Mutating a nanobody against a Bacillales CDI immunity protein

The target is a CDI immunity protein domain-containing protein from Bacillales, possibly a single domain of it: MSEEVFIIEEFSEKVELMRLYYKIIGDGKFMEAIENFKNKQGFGIDPVCCIFANEYQPGEEGYFGETGVNFSIQPPMAEVEENAIVDENVFFQYLTEAGEDYLTRRPQDRTRVEVSLKELKEILNLS

The starting nanobody, numbered sequentially along the chain: DVQLVESGGGLVQPGGSLRLSCAASESISGIRYMAWYRQGPGEQRELVAVIFTKGGTNYADSVKGRFTISRDNAKNMVYLLMSNLRPEDTAVYYCNRIDPGPWGQGTQVTVSS

A model of the two together, with the target as the first chain:
Amino acid sequence: MSEEVFIIEEFSEKVELMRLYYKIIGDGKFMEAIENFKNKQGFGIDPVCCIFANEYQPGEEGYFGETGVNFSIQPPMAEVEENAIVDENVFFQYLTEAGEDYLTRRPQDRTRVEVSLKELKEILNLS
Amino acid sequence: DVQLVESGGGLVQPGGSLRLSCAASESISGIRYMAWYRQGPGEQRELVAVIFTKGGTNYADSVKGRFTISRDNAKNMVYLLMSNLRPEDTAVYYCNRIDPGPWGQGTQVTVSS
């Protein structure tokens, strides 16, 4: 069974993949990723990707439900494609964590990051 | 918390090679992603290389083709083989998980003529 995909079920492993995603895209792409997220569009660079549920229709390959966000990592980094599916609250929590980490290195961007995250929170209807 | 001890750094001429080692105090076989980071003078710590449990790897663009990360789960070791070293590779090198625990002391690599 080659070319299979794996759905990560343990929350701690999902967190690890989300954190890996932000480390691989790096500081140079972080703000670009947020701008895509504000449009409910995914962002990825080989071998990682982040995709919103609204980017698929039921029945399409890759469809993972009506809501949520899928963080994935592709071969050959992983043995098979691995997927961490989280709800938008969890997505936003760890994006915020990544933003604070980014700001330790790029404090001059604080206002831009905070504004973008506030706008995204409104777009996602998060409390 | 897994304690991680880095070693193998030193002074090397440009074009030279070094092999860094990272000894873990506990089993790393259950740690999905292990990584090497580096911090140059006046710079923030940056990701250099990542290795998955089953040997898949990813590298920062600045080191692709020159550095090789590997792991030996049985010995609880992670390695970084550095070749064709350049002055800009001068840094303190650290190993850790992608979701990092406490940082070790690191190992200094200095590349100079």

Every structure and binding outcome here comes from computation, not experiment.

Swapping in F52H is predicted to make the nanobody a much stronger binder. In CDR2, the phenylalanine lies against target M77, A78 and E82. Histidine keeps A78 and hydrogen bonds to E82, so the gain plausibly comes from giving that carboxylate a polar partner. Elsewhere, binder N58 moves from target M77 to P47, binder P100 meets target R19, and binder D99 comes near the like-charged target E16. This variant becomes the running best.

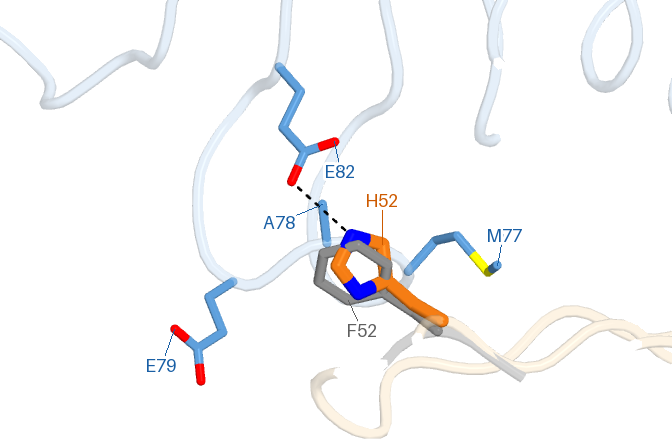
F52H beside target M77, A78, E79 and E82, with the old side chain gray, the new one orange and target residues blue. Throughout, dashed lines are the polar contacts of just the one model drawn; the discussion ignores those that don't recur across predictions.

The I51F substitution sharply reduces predicted affinity. This CDR2 isoleucine only grazes target M77, and with phenylalanine the complex can't be modelled reliably. The position usually faces into the nanobody's core, so a bulky ring may disturb the loop's support. I51 stays.

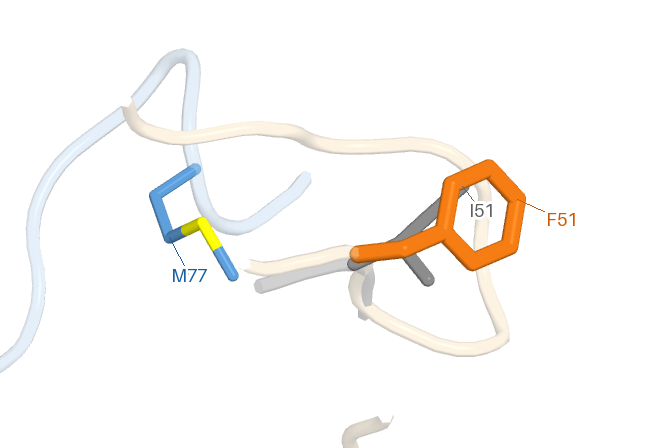
I51F with target M77.

Predicted affinity after G56D: greatly reduced. The CDR2 glycine brushes target P76 and M77, while the aspartate variant has no dependable binding mode. That leaves no new contacts to explain the loss, and G56 is kept.

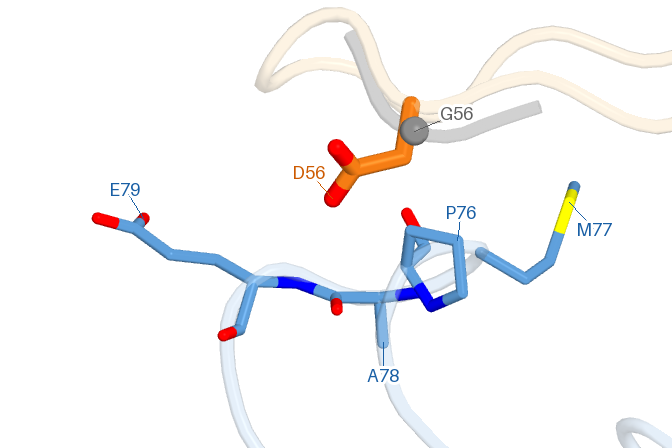
G56D near target P76, M77, A78 and E79.

The I98P mutant is expected to bind far less avidly than the running best. In CDR3, the isoleucine rests on target R19, L20 and K23. Proline reaches E16 and L20 but gives up R19 and K23, and binder P100 also loses target R19. A shorter side chain on a more constrained backbone probably covers this helical surface less well. I98 stays.

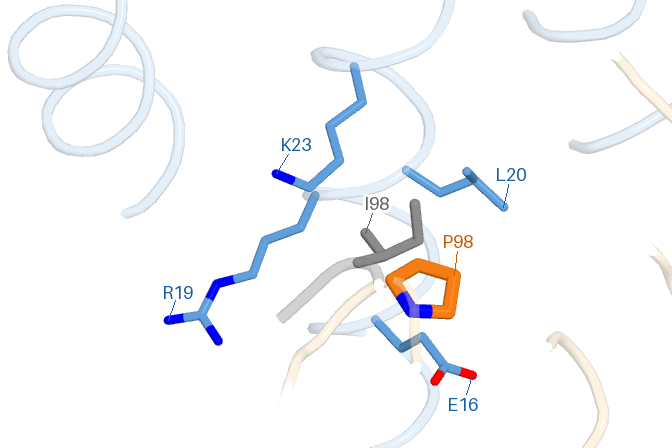
I98P against target E16, R19, L20 and K23.

When G56S is introduced into the running best, modelled binding is much weaker. Glycine's light touch on target P76 and M77 again gives way to an uncertain complex. Serine is uncharged, so charge can't account for both failures here, and the contacts offer no other cause. The mutation is dropped.

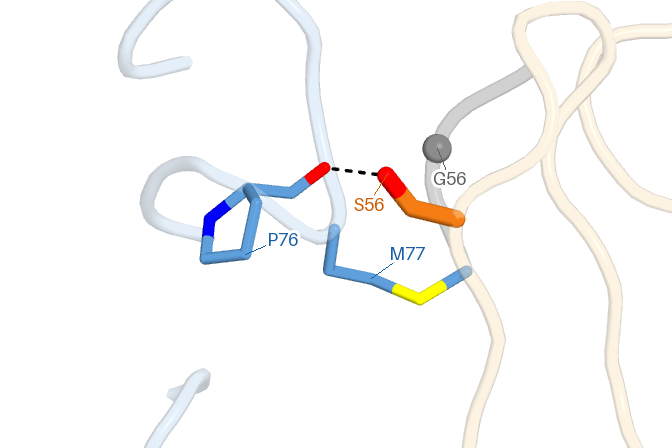
G56S near target P76 and M77.

Swapping in N58Y should, by prediction, leave the nanobody a stronger binder. The CDR2 asparagine touches target P47, and tyrosine keeps that contact while extending to I24. A broad aromatic ring is a reasonable match for these nonpolar side chains and likely buries more of them. The running best is now F52H/N58Y.

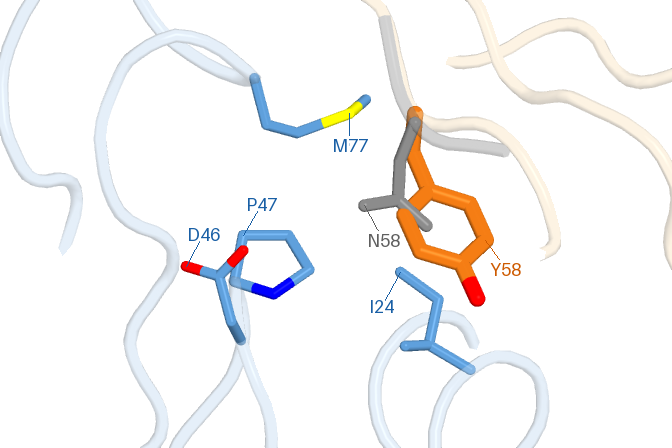
N58Y among target I24, D46, P47 and M77.

The I98F substitution lowers predicted affinity. In the running best, the isoleucine contacts target E16, R19, L20 and K23, and phenylalanine holds all but E16. Next door, binder D99 loses its salt bridge to target R19, while binder Y33 trades target M77 for L17. The ring seems to fit only by displacing its neighbours, so I98 remains.

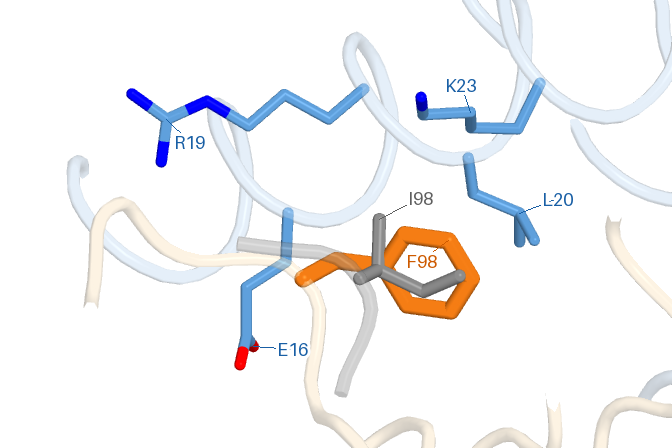
I98F against target E16, R19, L20 and K23.

Predicted affinity after Y33R: sharply reduced. This CDR1 tyrosine nestles among target E16, L20, I73 and M77 and hydrogen bonds to E82. With arginine, no trustworthy complex emerges. Despite the acids nearby, a flexible charged chain is probably a poor substitute for a ring covering hydrophobic residues. Y33 is kept.

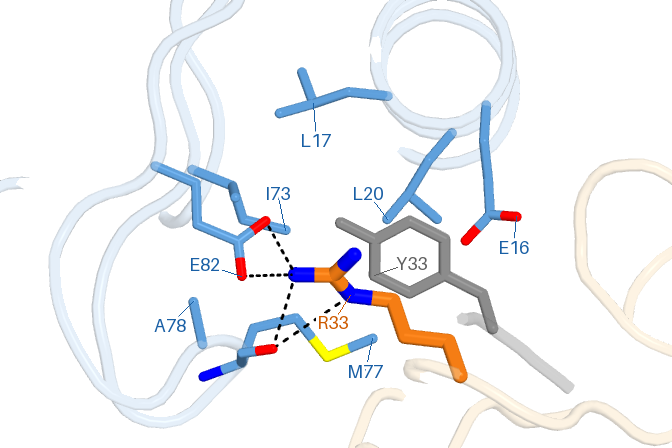
Y33R with target E16, L17, L20, I73, M77, A78 and E82.

The D99N mutant is expected to bind about as well as the running best. The CDR3 aspartate forms a salt bridge with target R19 but sits close to the negative E16. Asparagine hydrogen bonds to R19 and rests against E16, so weaker attraction and relieved repulsion may roughly cancel. The mutation isn't carried forward.

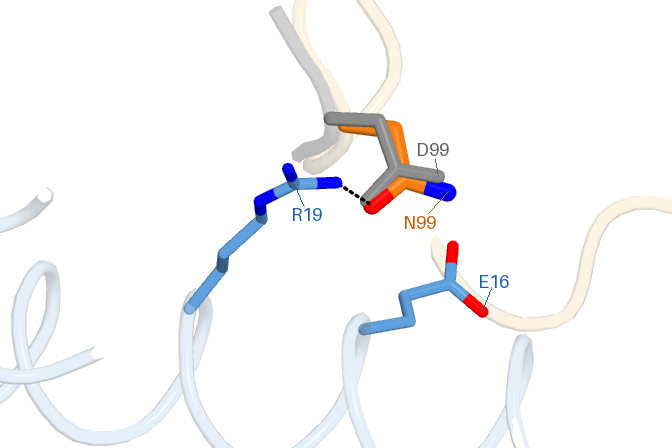
D99N beside target E16 and R19.

When Y58L goes into the running best, predicted binding is greatly weakened. Leucine still touches target I24 and P47, as tyrosine does. However, the binder's framework residue L47 loses target K23 and I24, and binder K54 loses target E79. Hydrophobicity alone seems insufficient, and the ring may help seat the surrounding interface. Y58 stays.

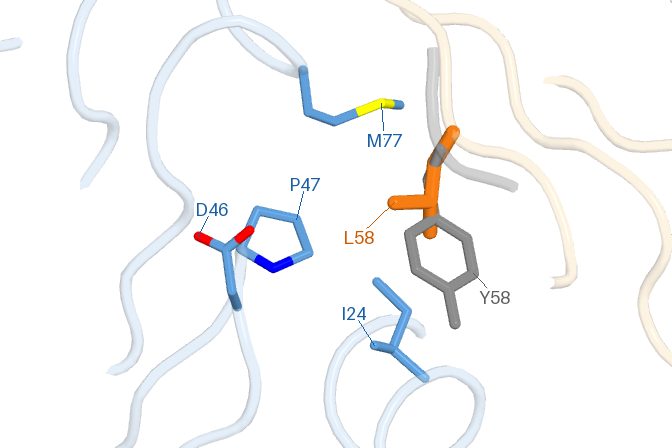
Y58L among target I24, D46, P47 and M77.

Swapping in D99K is predicted to leave a much weaker binder. Lysine hardly reaches target R19, where aspartate makes a salt bridge. Binder I98 also loses target K23, binder L47 loses target I24, and binder K54 loses target E79. Since neutral asparagine is tolerated, the likely problem is a positive charge facing R19 with no favorable bond to it. D99 is kept.

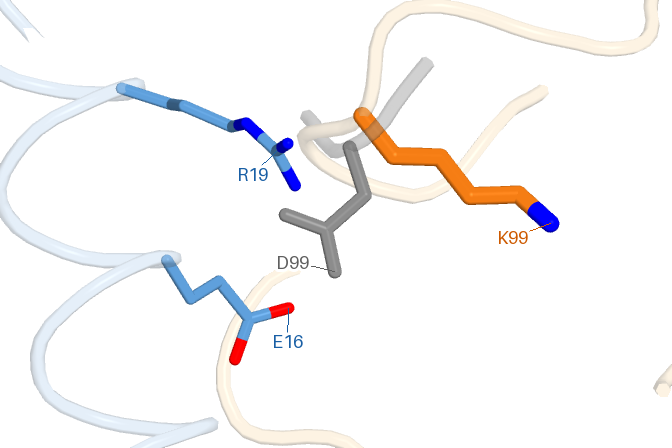
D99K beside target E16 and R19.

The H52F substitution, which restores the starting residue, strongly reduces predicted affinity. Phenylalanine touches target I73, M77, A78 and E82, a wider spread than histidine manages, but it can't make histidine's hydrogen bond to E82. This suggests that polar pairing matters more here than extra nonpolar contact. H52 stays.

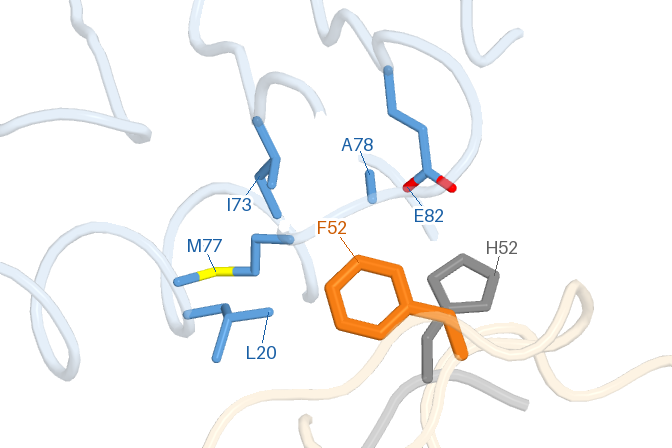
H52F with target L20, I73, M77, A78 and E82.

Predicted affinity after P100A: much reduced. The CDR3 proline leans on target R19, whereas alanine makes no lasting contact. The salt bridge from binder D99 to target R19 disappears too, as does binder L47's contact with target I24. Proline may both supply surface and hold the loop so that D99 lines up, and it is retained.

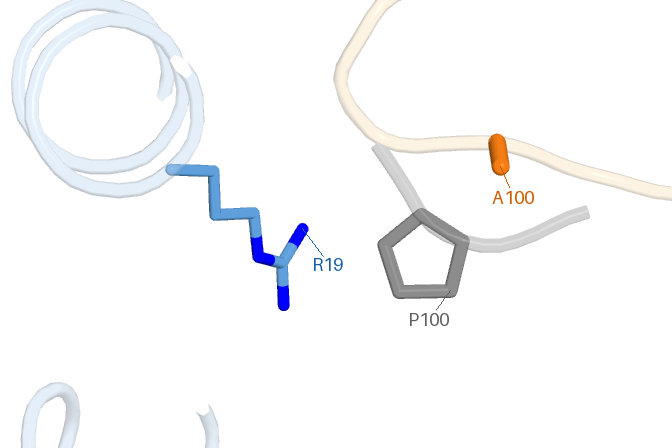
P100A next to target R19.

The Y58E mutant is expected to bind far less avidly than the running best. Glutamate keeps target P47 but loses I24, and binder L47 also comes away from target I24. A carboxylate likely suits this nonpolar patch poorly, and like leucine it lacks tyrosine's flat face. Y58 remains.

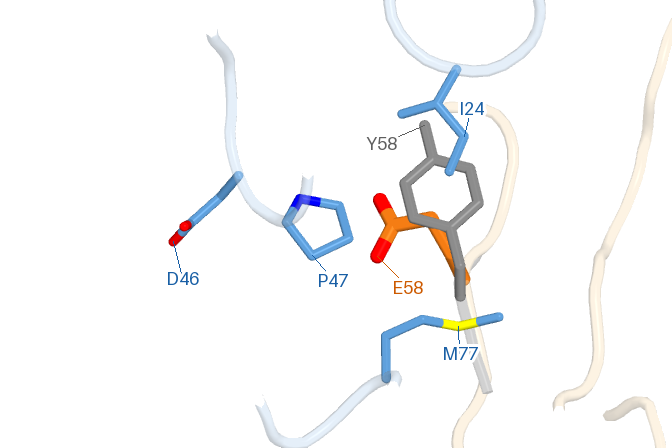
Y58E among target I24, D46, P47 and M77.

When H52R is introduced into the running best, predicted binding improves. Histidine touches target A78 and hydrogen bonds to E82. Arginine forms a salt bridge with E82, lies along M77 and hydrogen bonds to the M77 backbone. Meanwhile, binder R32 in CDR1 leaves target E82, gains a salt bridge to E16 and settles against E13 and E16. Binder Y33 loses target M77 and binder K54 loses target E79, but the better charge pairing appears to outweigh that. The running best now carries R52 and Y58.

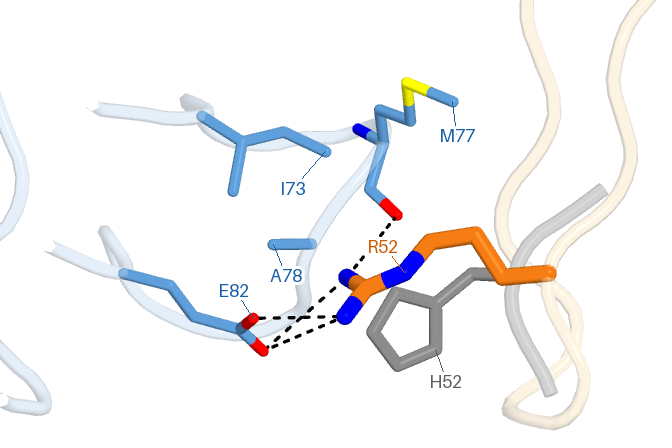
H52R with target I73, M77, A78 and E82.

Swapping in P100Q gives a weaker binder in the prediction. Glutamine finds no stable partner in place of proline's contact with target R19, and binder D99 again loses its salt bridge to that arginine. Seeing the same loss with both alanine and glutamine supports the idea that proline shapes the loop. P100 stays.

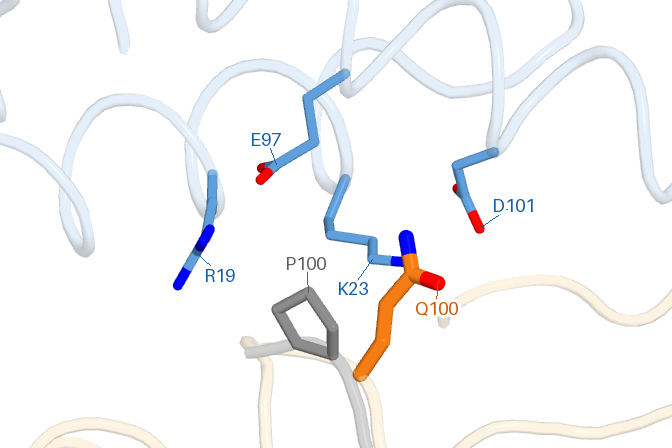
P100Q near target R19, K23, E97 and D101.

The I98Y substitution greatly reduces predicted affinity. Tyrosine keeps isoleucine's contacts with target E16, R19 and L20 and adds a hydrogen bond to the E16 backbone, but it loses K23. Binder P100 also leaves target R19, and binder K54 loses a salt bridge to target E82. As with phenylalanine, the ring seems to unsettle other contacts, and the new bond doesn't compensate. I98 is kept.

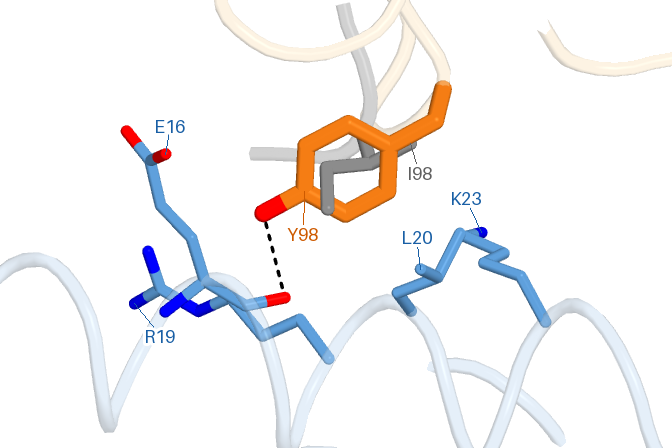
I98Y against target E16, R19, L20 and K23.

Predicted affinity after R52W: sharply reduced. Tryptophan rests on target A78 and E82, without arginine's salt bridge or its hold on M77. Binder R32 regains its bridge to target E82 but loses its close fit against E13 and E16, and binder K54 loses its own bridge to target E82. Like phenylalanine, this ring covers the acid without bonding to it, which probably explains the loss. R52 stays.

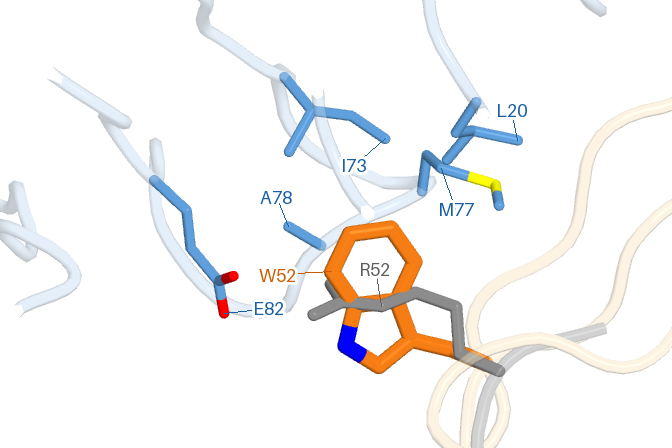
R52W with target L20, I73, M77, A78 and E82.

The G56E mutant is expected to bind about as well as the running best. Glutamate makes fuller contact with target M77 than glycine does, while binder K54 loses its salt bridge to target E82, perhaps an even trade. So glycine isn't strictly required. Aspartate and serine were tried before R52 and Y58 were present, so either the side chain or the background could explain the difference. G56E isn't carried forward.

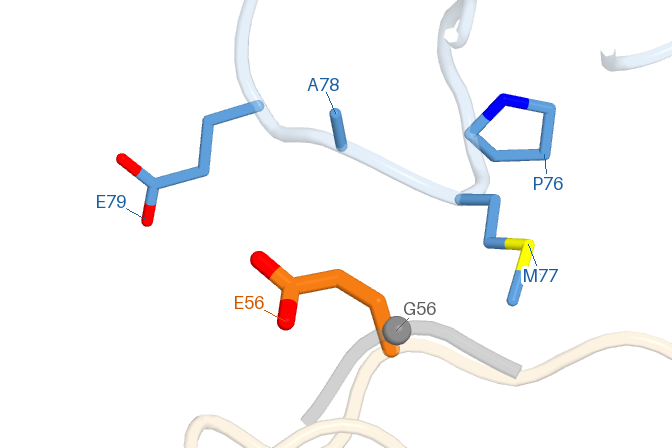
G56E near target P76, M77, A78 and E79.

The best design overall is F52R/N58Y relative to the start. It has a confidently modelled interface and is predicted to bind far better than the starting nanobody: DVQLVESGGGLVQPGGSLRLSCAASESISGIRYMAWYRQGPGEQRELVAVIRTKGGTYYADSVKGRFTISRDNAKNMVYLLMSNLRPEDTAVYYCNRIDPGPWGQGTQVTVSS

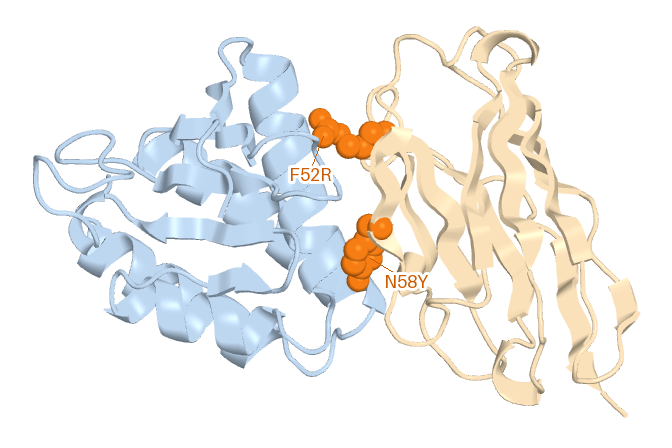
The final complex, with the target pale blue, the binder pale orange and the side chains that differ from the start as orange spheres.

For this target, the predictions favor nonpolar coverage of L20, I24, P47 and M77, with charged partners around it. On the binder, that means tyrosines at 33 and 58 and a compact, branched isoleucine at 98. Binder V50 adds contact with target L20 and M77, and binder L47 with target K23 and I24, though neither was varied.

Binder position 52 does best with a side chain that bonds to target E82, arginine first and histidine next. Binder K54 also pairs with that acid, and binder R32 engages target E10, E13 and E16, both again unvaried. Facing target R19, the predictions favor aspartate or asparagine at binder position 99, followed by proline at 100.

The binder changes they disfavor are phenylalanine or tryptophan at 52, aromatics or proline at 98, lysine at 99, phenylalanine at 51, and replacing Y33, Y58 or P100 with any of the residues tried. At 56, glycine is the safe choice, with glutamate comparable in the final background. Throughout, the modelled gains depend on the interface as a whole, and a new contact is worth little if it costs the neighbouring ones.